# Mutating a nanobody against a YCII-related domain-containing protein

The target was a YCII-related domain-containing protein from Rhodobacterales.

Target sequence: MYFILLTFAAQKDRLAEYLDGHKAWLQQGFEDGVFLAAGSMTDGEGGAILAVGESEGDLFARVAQDPFVTGGVVEPEIIGVAPTMMDPRLDFLRGGE

Starting nanobody, numbered sequentially along the chain: EVQLVESGGGVVQPGGSLRLSCAASGFTFSDYAMYWYRQAAGIERELIASISIAGKGLYVKSVKGRFTISRDNSENTMYLQMNSLRAEDTGLYYCATLLDIYDPSGIPSHWGQGTLVTVSS

Predicted complex (target, then binder):
Amino acid sequence: MYFILLTFAAQKDRLAEYLDGHKAWLQQGFEDGVFLAAGSMTDGEGGAILAVGESEGDLFARVAQDPFVTGGVVEPEIIGVAPTMMDPRLDFLRGGE
Amino acid sequence: EVQLVESGGGVVQPGGSLRLSCAASGFTFSDYAMYWYRQAAGIERELIASISIAGKGLYVKSVKGRFTISRDNSENTMYLQMNSLRAEDTGLYYCATLLDIYDPSGIPSHWGQGTLVTVSS
């Protein structure tokens, strides 16, 4: 599974310009079954996404084409995690290949 | 008409360097992110690097630290500096862009013809 951090960057003042594209991009990720959750960081410095169901390379390509990323509104970081402990409510993530 | 023309490919020994160029025309180059894809024989094209309109480069792990993407908006040209080349870097290298930033597929709409990079001893 992957954690995607989208930290505000040099073009953050242009957020409104890219917002509709970013929302459509998010919706596509949920519709494709890749995104499980997305939200704002509580410190106000950006957003985060929980992702599964794709290789790291395919996820990189997906994230690199987020309008917030292409427009310089955010800088992404993709953190891969091999889960070793999980709440039973998330057992569907275990062993997903 | 939108055109992307790659150049700078060639044959190089492992550990060597190459610089690829992508000359762009037919659109406002500075308004769009640009991409480098690589295609090895028998596999699909893979995104290896991207550059935002602000000039921020992103890289897959396999090339990070070895490759540097850059752009010169005054010359409508994107570059890929490839250092410490390895045999697995062999392939056809494409520049690409997506002119419809609201296309949720994210698949580039315009592609160059590709330039061949061969890394062999």

Nothing was measured in the laboratory: all structures and effects on binding were computed.

## Trial 1: Ser52Asn and Pro104Leu

The binder received asparagine in place of Ser52 in CDR2 and leucine in place of Pro104 in CDR3. The serine had rested against target Thr70, the proline against target Gln28. Predicted binding improved, and both mutations were kept.

Asn52 added a hydrogen bond to the backbone of target Val69, while Leu104 spread across target Ala24, Trp25 and Gln28. Elsewhere, binder Tyr35 gained a hydrogen bond to the backbone of target Ala64, and binder Tyr37 lost its bond to target Gln65. Either the asparagine's amide or the leucine's broader nonpolar contact could have helped.

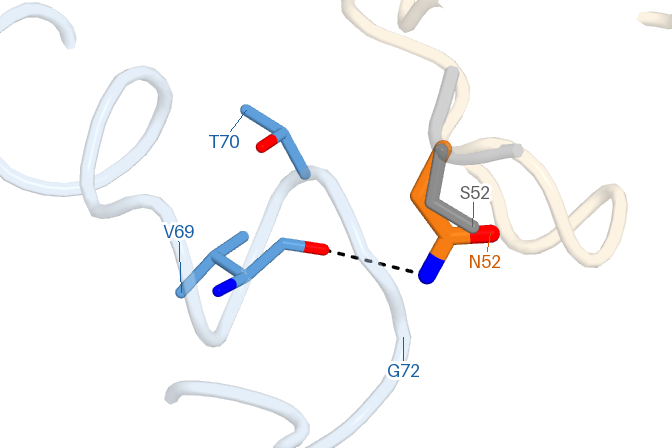
Ser52Asn, with the old side chain in gray, the new one in orange, and target Val69, Thr70 and Gly72 in blue. Each close-up shows one of several predicted models, with close polar atoms joined by dashes; some don't hold up in repeat predictions, and the text doesn't count them.

## Trial 2: Tyr35Thr and Leu98Val

Threonine went in place of Tyr35, the CDR1 residue lying against target Ala64 and Gln65, and valine in place of Leu98, which grazed Gln65 from CDR3. Computed binding fell far below that of the best design so far.

Thr35 made no stable contact, Val98 stayed marginal, and binder Leu104 left target Gln28. Losing the tyrosine's ring and hydrogen bond was the likeliest cause.

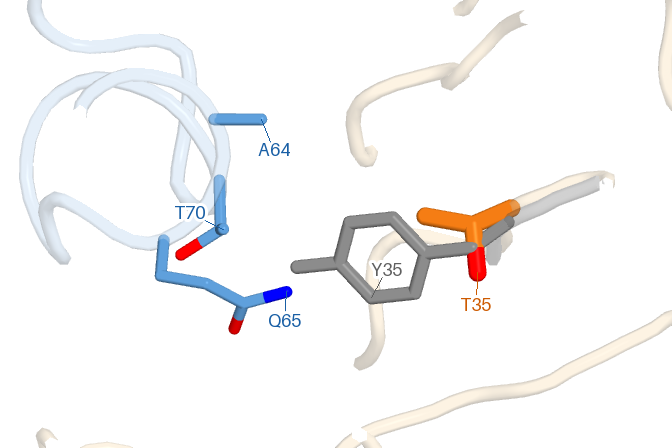
Tyr35Thr, with target Ala64, Gln65 and Thr70.

## Trial 3: Ala54Val

This trial put valine in place of Ala54, a CDR2 residue that scarcely reached target Gln11. The predicted effect was positive, and the mutation was carried forward. Val54 settled against Gln11, suggesting that its extra methyl groups filled a gap beside that target loop.

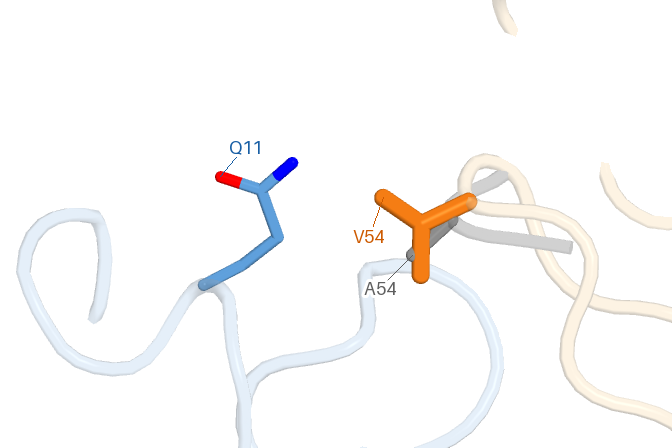
Ala54Val, with target Gln11.

## Trial 4: Ile53Val and Gly106Glu

Valine in place of Ile53 was paired with glutamate in place of Gly106. In CDR2, Ile53 had touched target Gly71 and hydrogen-bonded, backbone to backbone, with target Thr70. In CDR3, the glycine's backbone had bonded to target Gln65. Predicted binding was reduced.

Those contacts survived, and Glu106 even formed a salt bridge with target Arg62, but binder Asn52 lost its bond to target Val69. Surface salt bridges compete with water, so this one may have been too little compensation.

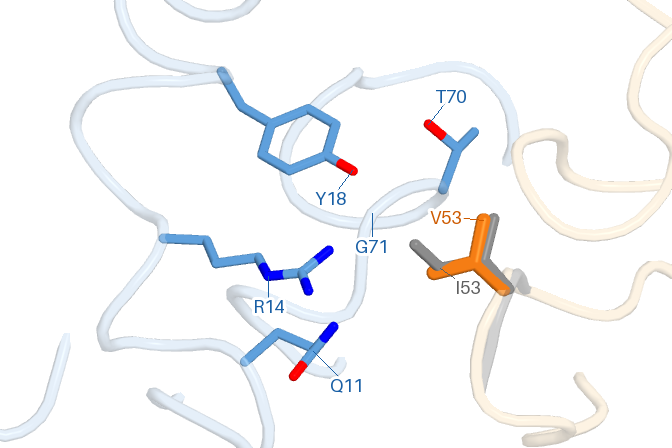
Ile53Val, with target residues including Thr70 and Gly71.

## Trial 5: Tyr59Phe and Ile107Val

The binder took phenylalanine in place of Tyr59 in CDR2 and valine in place of Ile107 in CDR3. The old residues had only brushed target Phe60 and Gln65, respectively. Predicted binding was essentially unchanged, and neither mutation was kept. The new contacts were equally faint, as might be expected of conservative changes at the fringe of an interface.

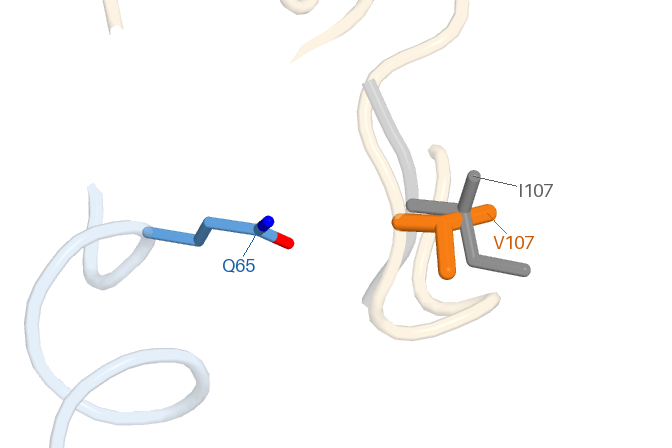
Ile107Val, with target Gln65.

## Trial 6: Leu98Lys and Ile107Thr

CDR3 received lysine in place of Leu98 and threonine in place of Ile107, both of which had skimmed target Gln65. Computed binding went up, and this became the best design so far.

Lys98 hydrogen-bonded to Gln65, Thr107 remained peripheral, and binder Ile101 came to rest on target Pro67. Lysine can donate a hydrogen bond to a glutamine's amide oxygen, which leucine cannot. That plausibly helped, although the two mutations were not separated.

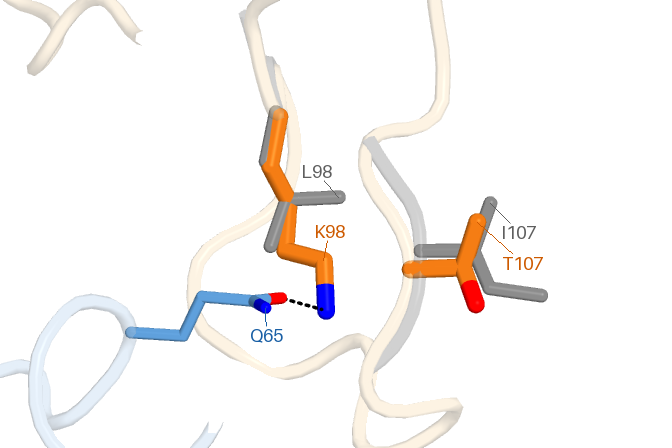
Leu98Lys and Ile107Thr, with target Gln65.

## Trial 7: Tyr59Val

Valine was tried in place of Tyr59, which had little contact with target Phe60. The predicted effect was negative.

Val59 was similarly marginal, and binder Ile101 gained contact with target Tyr18, so the contacts did not explain the decline. Since phenylalanine had been tolerated, an aromatic ring here may have supported the binder's own structure.

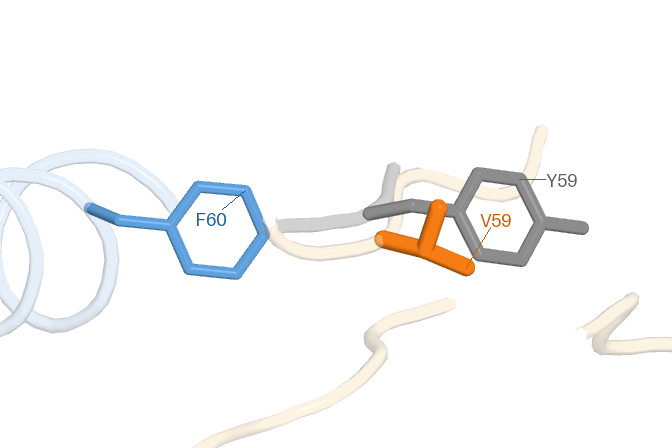
Tyr59Val, with target Phe60.

## Trial 8: Asn52Ser and Tyr59Ile

Serine went in place of Asn52, which had bonded to the backbone of target Val69, and isoleucine in place of Tyr59, near target Phe60. Predicted binding was greatly reduced.

Ser52 still touched target Thr70 but lacked the hydrogen bond, probably being too short, while Ile59 hardly met the target. The missing bond and missing ring may both have mattered, despite a new contact between binder Leu58 and target Ala64.

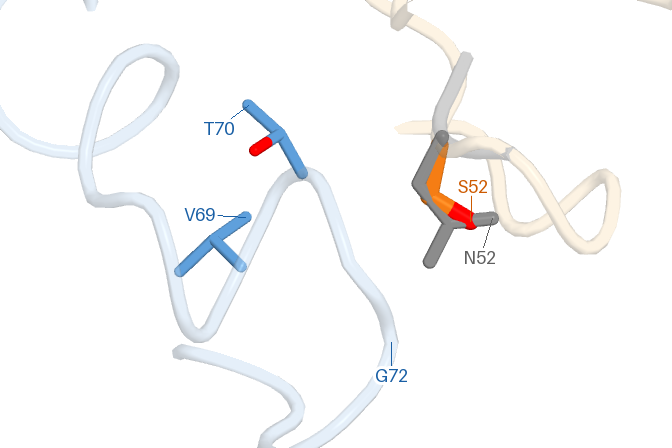
Asn52Ser, with target Val69, Thr70 and Gly72.

## Trial 9: Ser50Gly and Ile101Ala

The mutations were glycine in place of Ser50, a CDR2 residue grazing target Ala64, and alanine in place of Ile101, which leaned on target Pro67. Computed binding went down.

Neither new residue held a lasting contact, and binder Tyr102 slipped off target Asp20 and Gly21. The isoleucine may have braced this stretch of CDR3, though glycine could also have loosened CDR2.

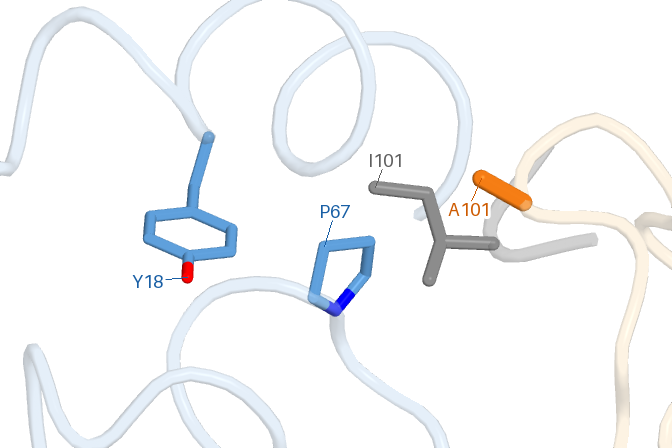
Ile101Ala, with target Tyr18 and Pro67.

## Trial 10: Tyr35Val and Ile101Phe

Valine in place of Tyr35 accompanied phenylalanine in place of Ile101. The tyrosine had engaged target Ala64 and Gln65, the isoleucine target Pro67. The predicted effect was strongly negative.

Val35 only brushed Gln65, and Phe101 only brushed target Thr70. Binder Lys98 lost its bond to Gln65, and binder Tyr102 parted from target Asp20 and Gly21. Valine was probably too short, and phenylalanine perhaps poorly shaped for the isoleucine's niche.

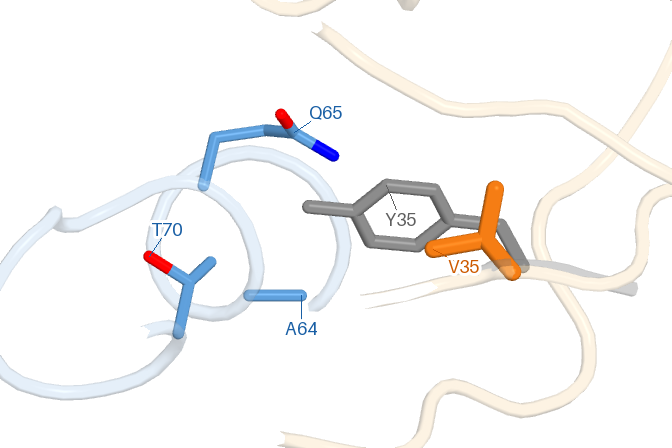
Tyr35Val, with target Ala64, Gln65 and Thr70.

## Trial 11: Thr107Glu

Glutamate was placed in CDR3 in place of Thr107, which sat just within reach of target Gln65. Computed binding stayed about level, so threonine remained. Glu107 hydrogen-bonded to Gln65, but through its backbone, suggesting that the side chain mattered little here.

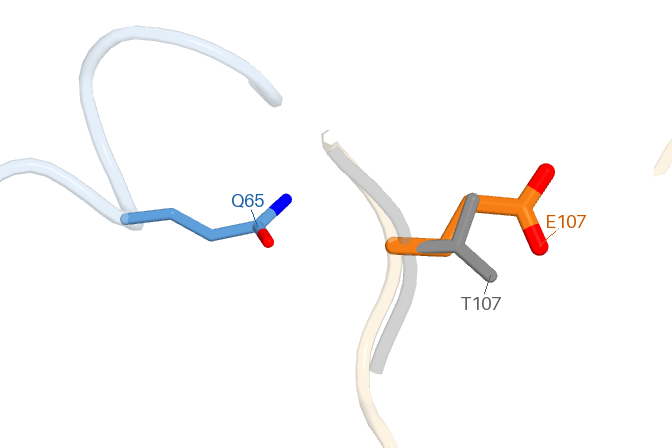
Thr107Glu, with target Gln65.

## Trial 12: Tyr35Phe and Ile53Thr

Phenylalanine went in place of Tyr35, which had bonded to the backbone of target Ala64, and threonine in place of Ile53, which lay against target Gly71. Predicted binding was reduced.

Phe35 still covered target Ala64 and Gln65 but, lacking a hydroxyl, made no hydrogen bond. Thr53 kept the backbone bond to target Thr70 but lost Gly71. Either loss could have contributed, and the milder decline than with threonine or valine at position 35 suggested that the ring itself had value.

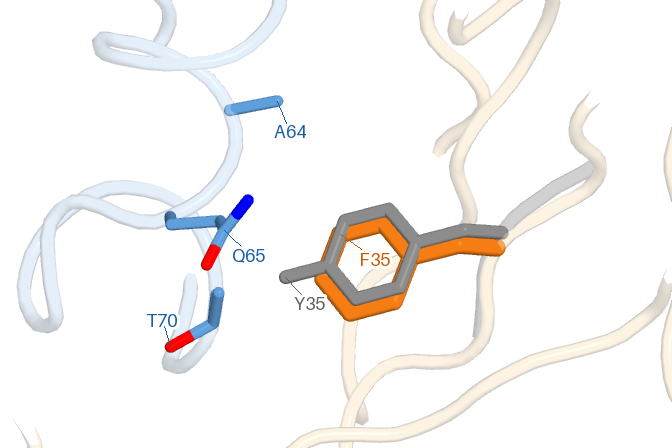
Tyr35Phe, with target Ala64, Gln65 and Thr70.

## Trial 13: Asn52Gln and Pro108Ser

This trial combined glutamine in place of Asn52, the partner of target Val69 and Thr70, with serine in place of Pro108, which skimmed target Gln65 from CDR3. Computed binding went down sharply.

Gln52 preserved the bond to Val69, but binder Ile53 shifted from target Gly71 to Thr70. Ser108 had no stable contact, and binder Gly106 lost its bond to Gln65. The longer amide may have displaced its neighbor, or removing the rigid proline may have slackened CDR3.

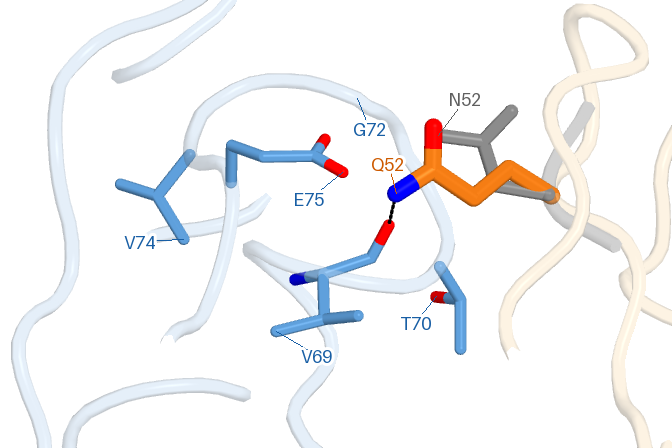
Asn52Gln, with target residues including Val69 and Thr70.

## Trial 14: Ile53Ser and Val54Ser

Serine was put in place of both Ile53 and Val54, which had rested on target Gly71 and Gln11, respectively. Predicted binding was much reduced.

Ser53 added a hydrogen bond to the backbone of target Thr70 but gave up Gly71, and Ser54 made only glancing contacts. Binder Ile101 gained target Tyr18. Nonpolar bulk in this part of CDR2 seemed to be worth more than the extra bond.

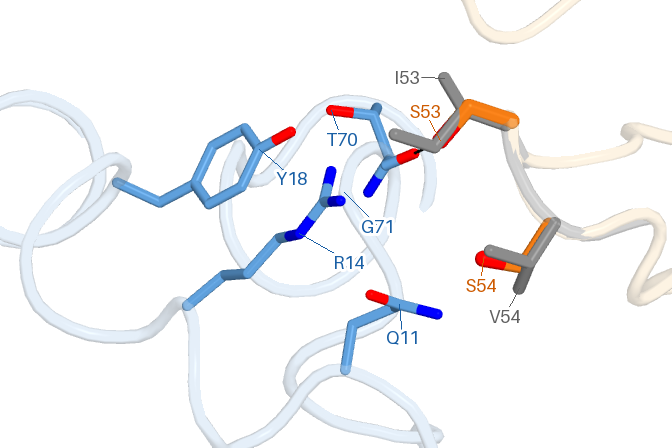
Ile53Ser and Val54Ser, with target residues including Gln11, Thr70 and Gly71.

## Trial 15: Tyr35Leu

The sole mutation was leucine in place of Tyr35, which had lain across target Ala64 and Gln65. The predicted effect was large and negative. Leu35 kept no steady hold on the target. With the position isolated, hydrophobic character appeared to be no substitute for tyrosine's reach, flat ring and hydroxyl.

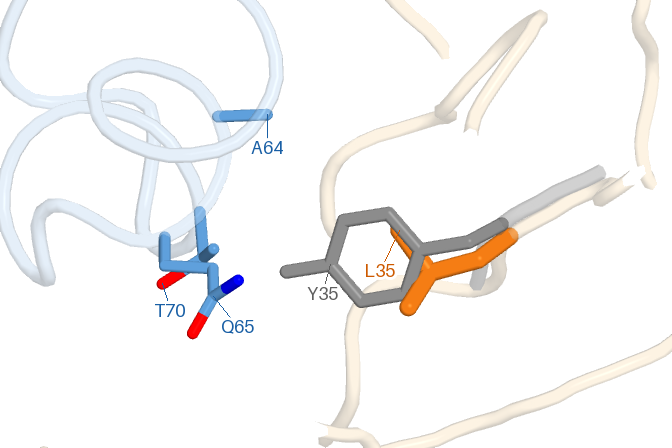
Tyr35Leu, with target Ala64, Gln65 and Thr70.

## Trial 16: Ser50Asn and Tyr59Phe

CDR2 received asparagine in place of Ser50 and phenylalanine in place of Tyr59, which had lightly touched target Ala64 and Phe60, respectively. Computed binding dropped steeply.

Both new residues stayed marginal, and binder Ile101 traded target Pro67 for Tyr18. Because Phe59 had been tolerated earlier, Asn50 was the likelier cause, perhaps through crowding, though the contacts offered no clear explanation.

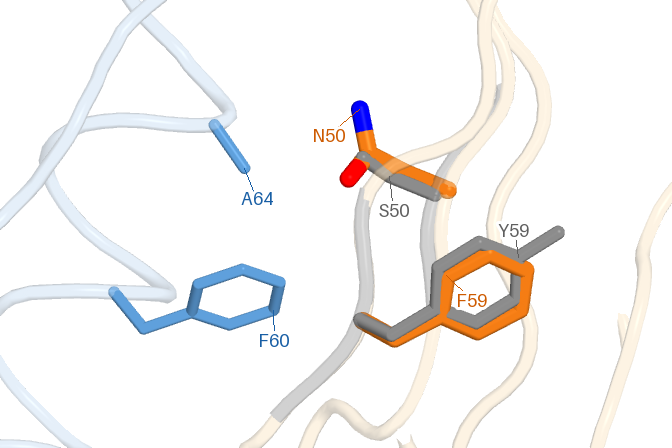
Ser50Asn and Tyr59Phe, with target Phe60 and Ala64.

## The best design and what the predictions favored

The best design overall came from trial 6 and carried Asn52, Val54, Lys98, Leu104 and Thr107. Its predicted binding was far better than that of the starting nanobody, and its interface was modelled with confidence.

Final sequence: EVQLVESGGGVVQPGGSLRLSCAASGFTFSDYAMYWYRQAAGIERELIASINIVGKGLYVKSVKGRFTISRDNSENTMYLQMNSLRAEDTGLYYCATKLDIYDLSGTPSHWGQGTLVTVSS

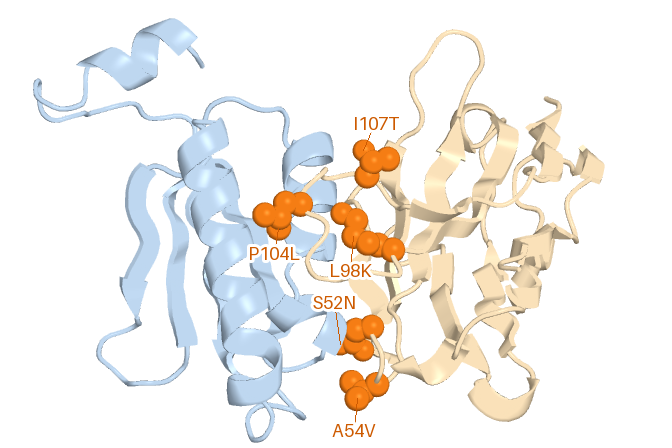
The whole final complex, with the target in pale blue, the binder in pale orange, and side chains that differ from the start as orange spheres.

The predictions favored a binder anchored on the target's mostly helical stretch from Ala64 to Gly71. The clearest preference was for tyrosine at binder position 35, supplying both a ring and a hydrogen bond to the target backbone. Valine was preferred to alanine at 54, beside target Gln11. Paired mutations gave less direct support to hydrogen-bond donors at binder positions 52 (asparagine) and 98 (lysine), and to aliphatic side chains at 53 and 101 (isoleucine) and 104 (leucine).

Other contacts were never varied: binder Leu47, Leu58 and Val60 gathered around target Phe60, binder Lys61 formed a salt bridge with target Glu56, and binder Tyr102 lay on target Asp20 and Gly21.

At the binder's margins, the predictions favored an aromatic ring at 59 and, more tentatively, serine at 50 and proline at 108, while 107 tolerated variety. They argued against replacing Tyr35, putting small polar residues at 53 and 54, or accepting a new hydrogen bond or salt bridge at the expense of existing contacts.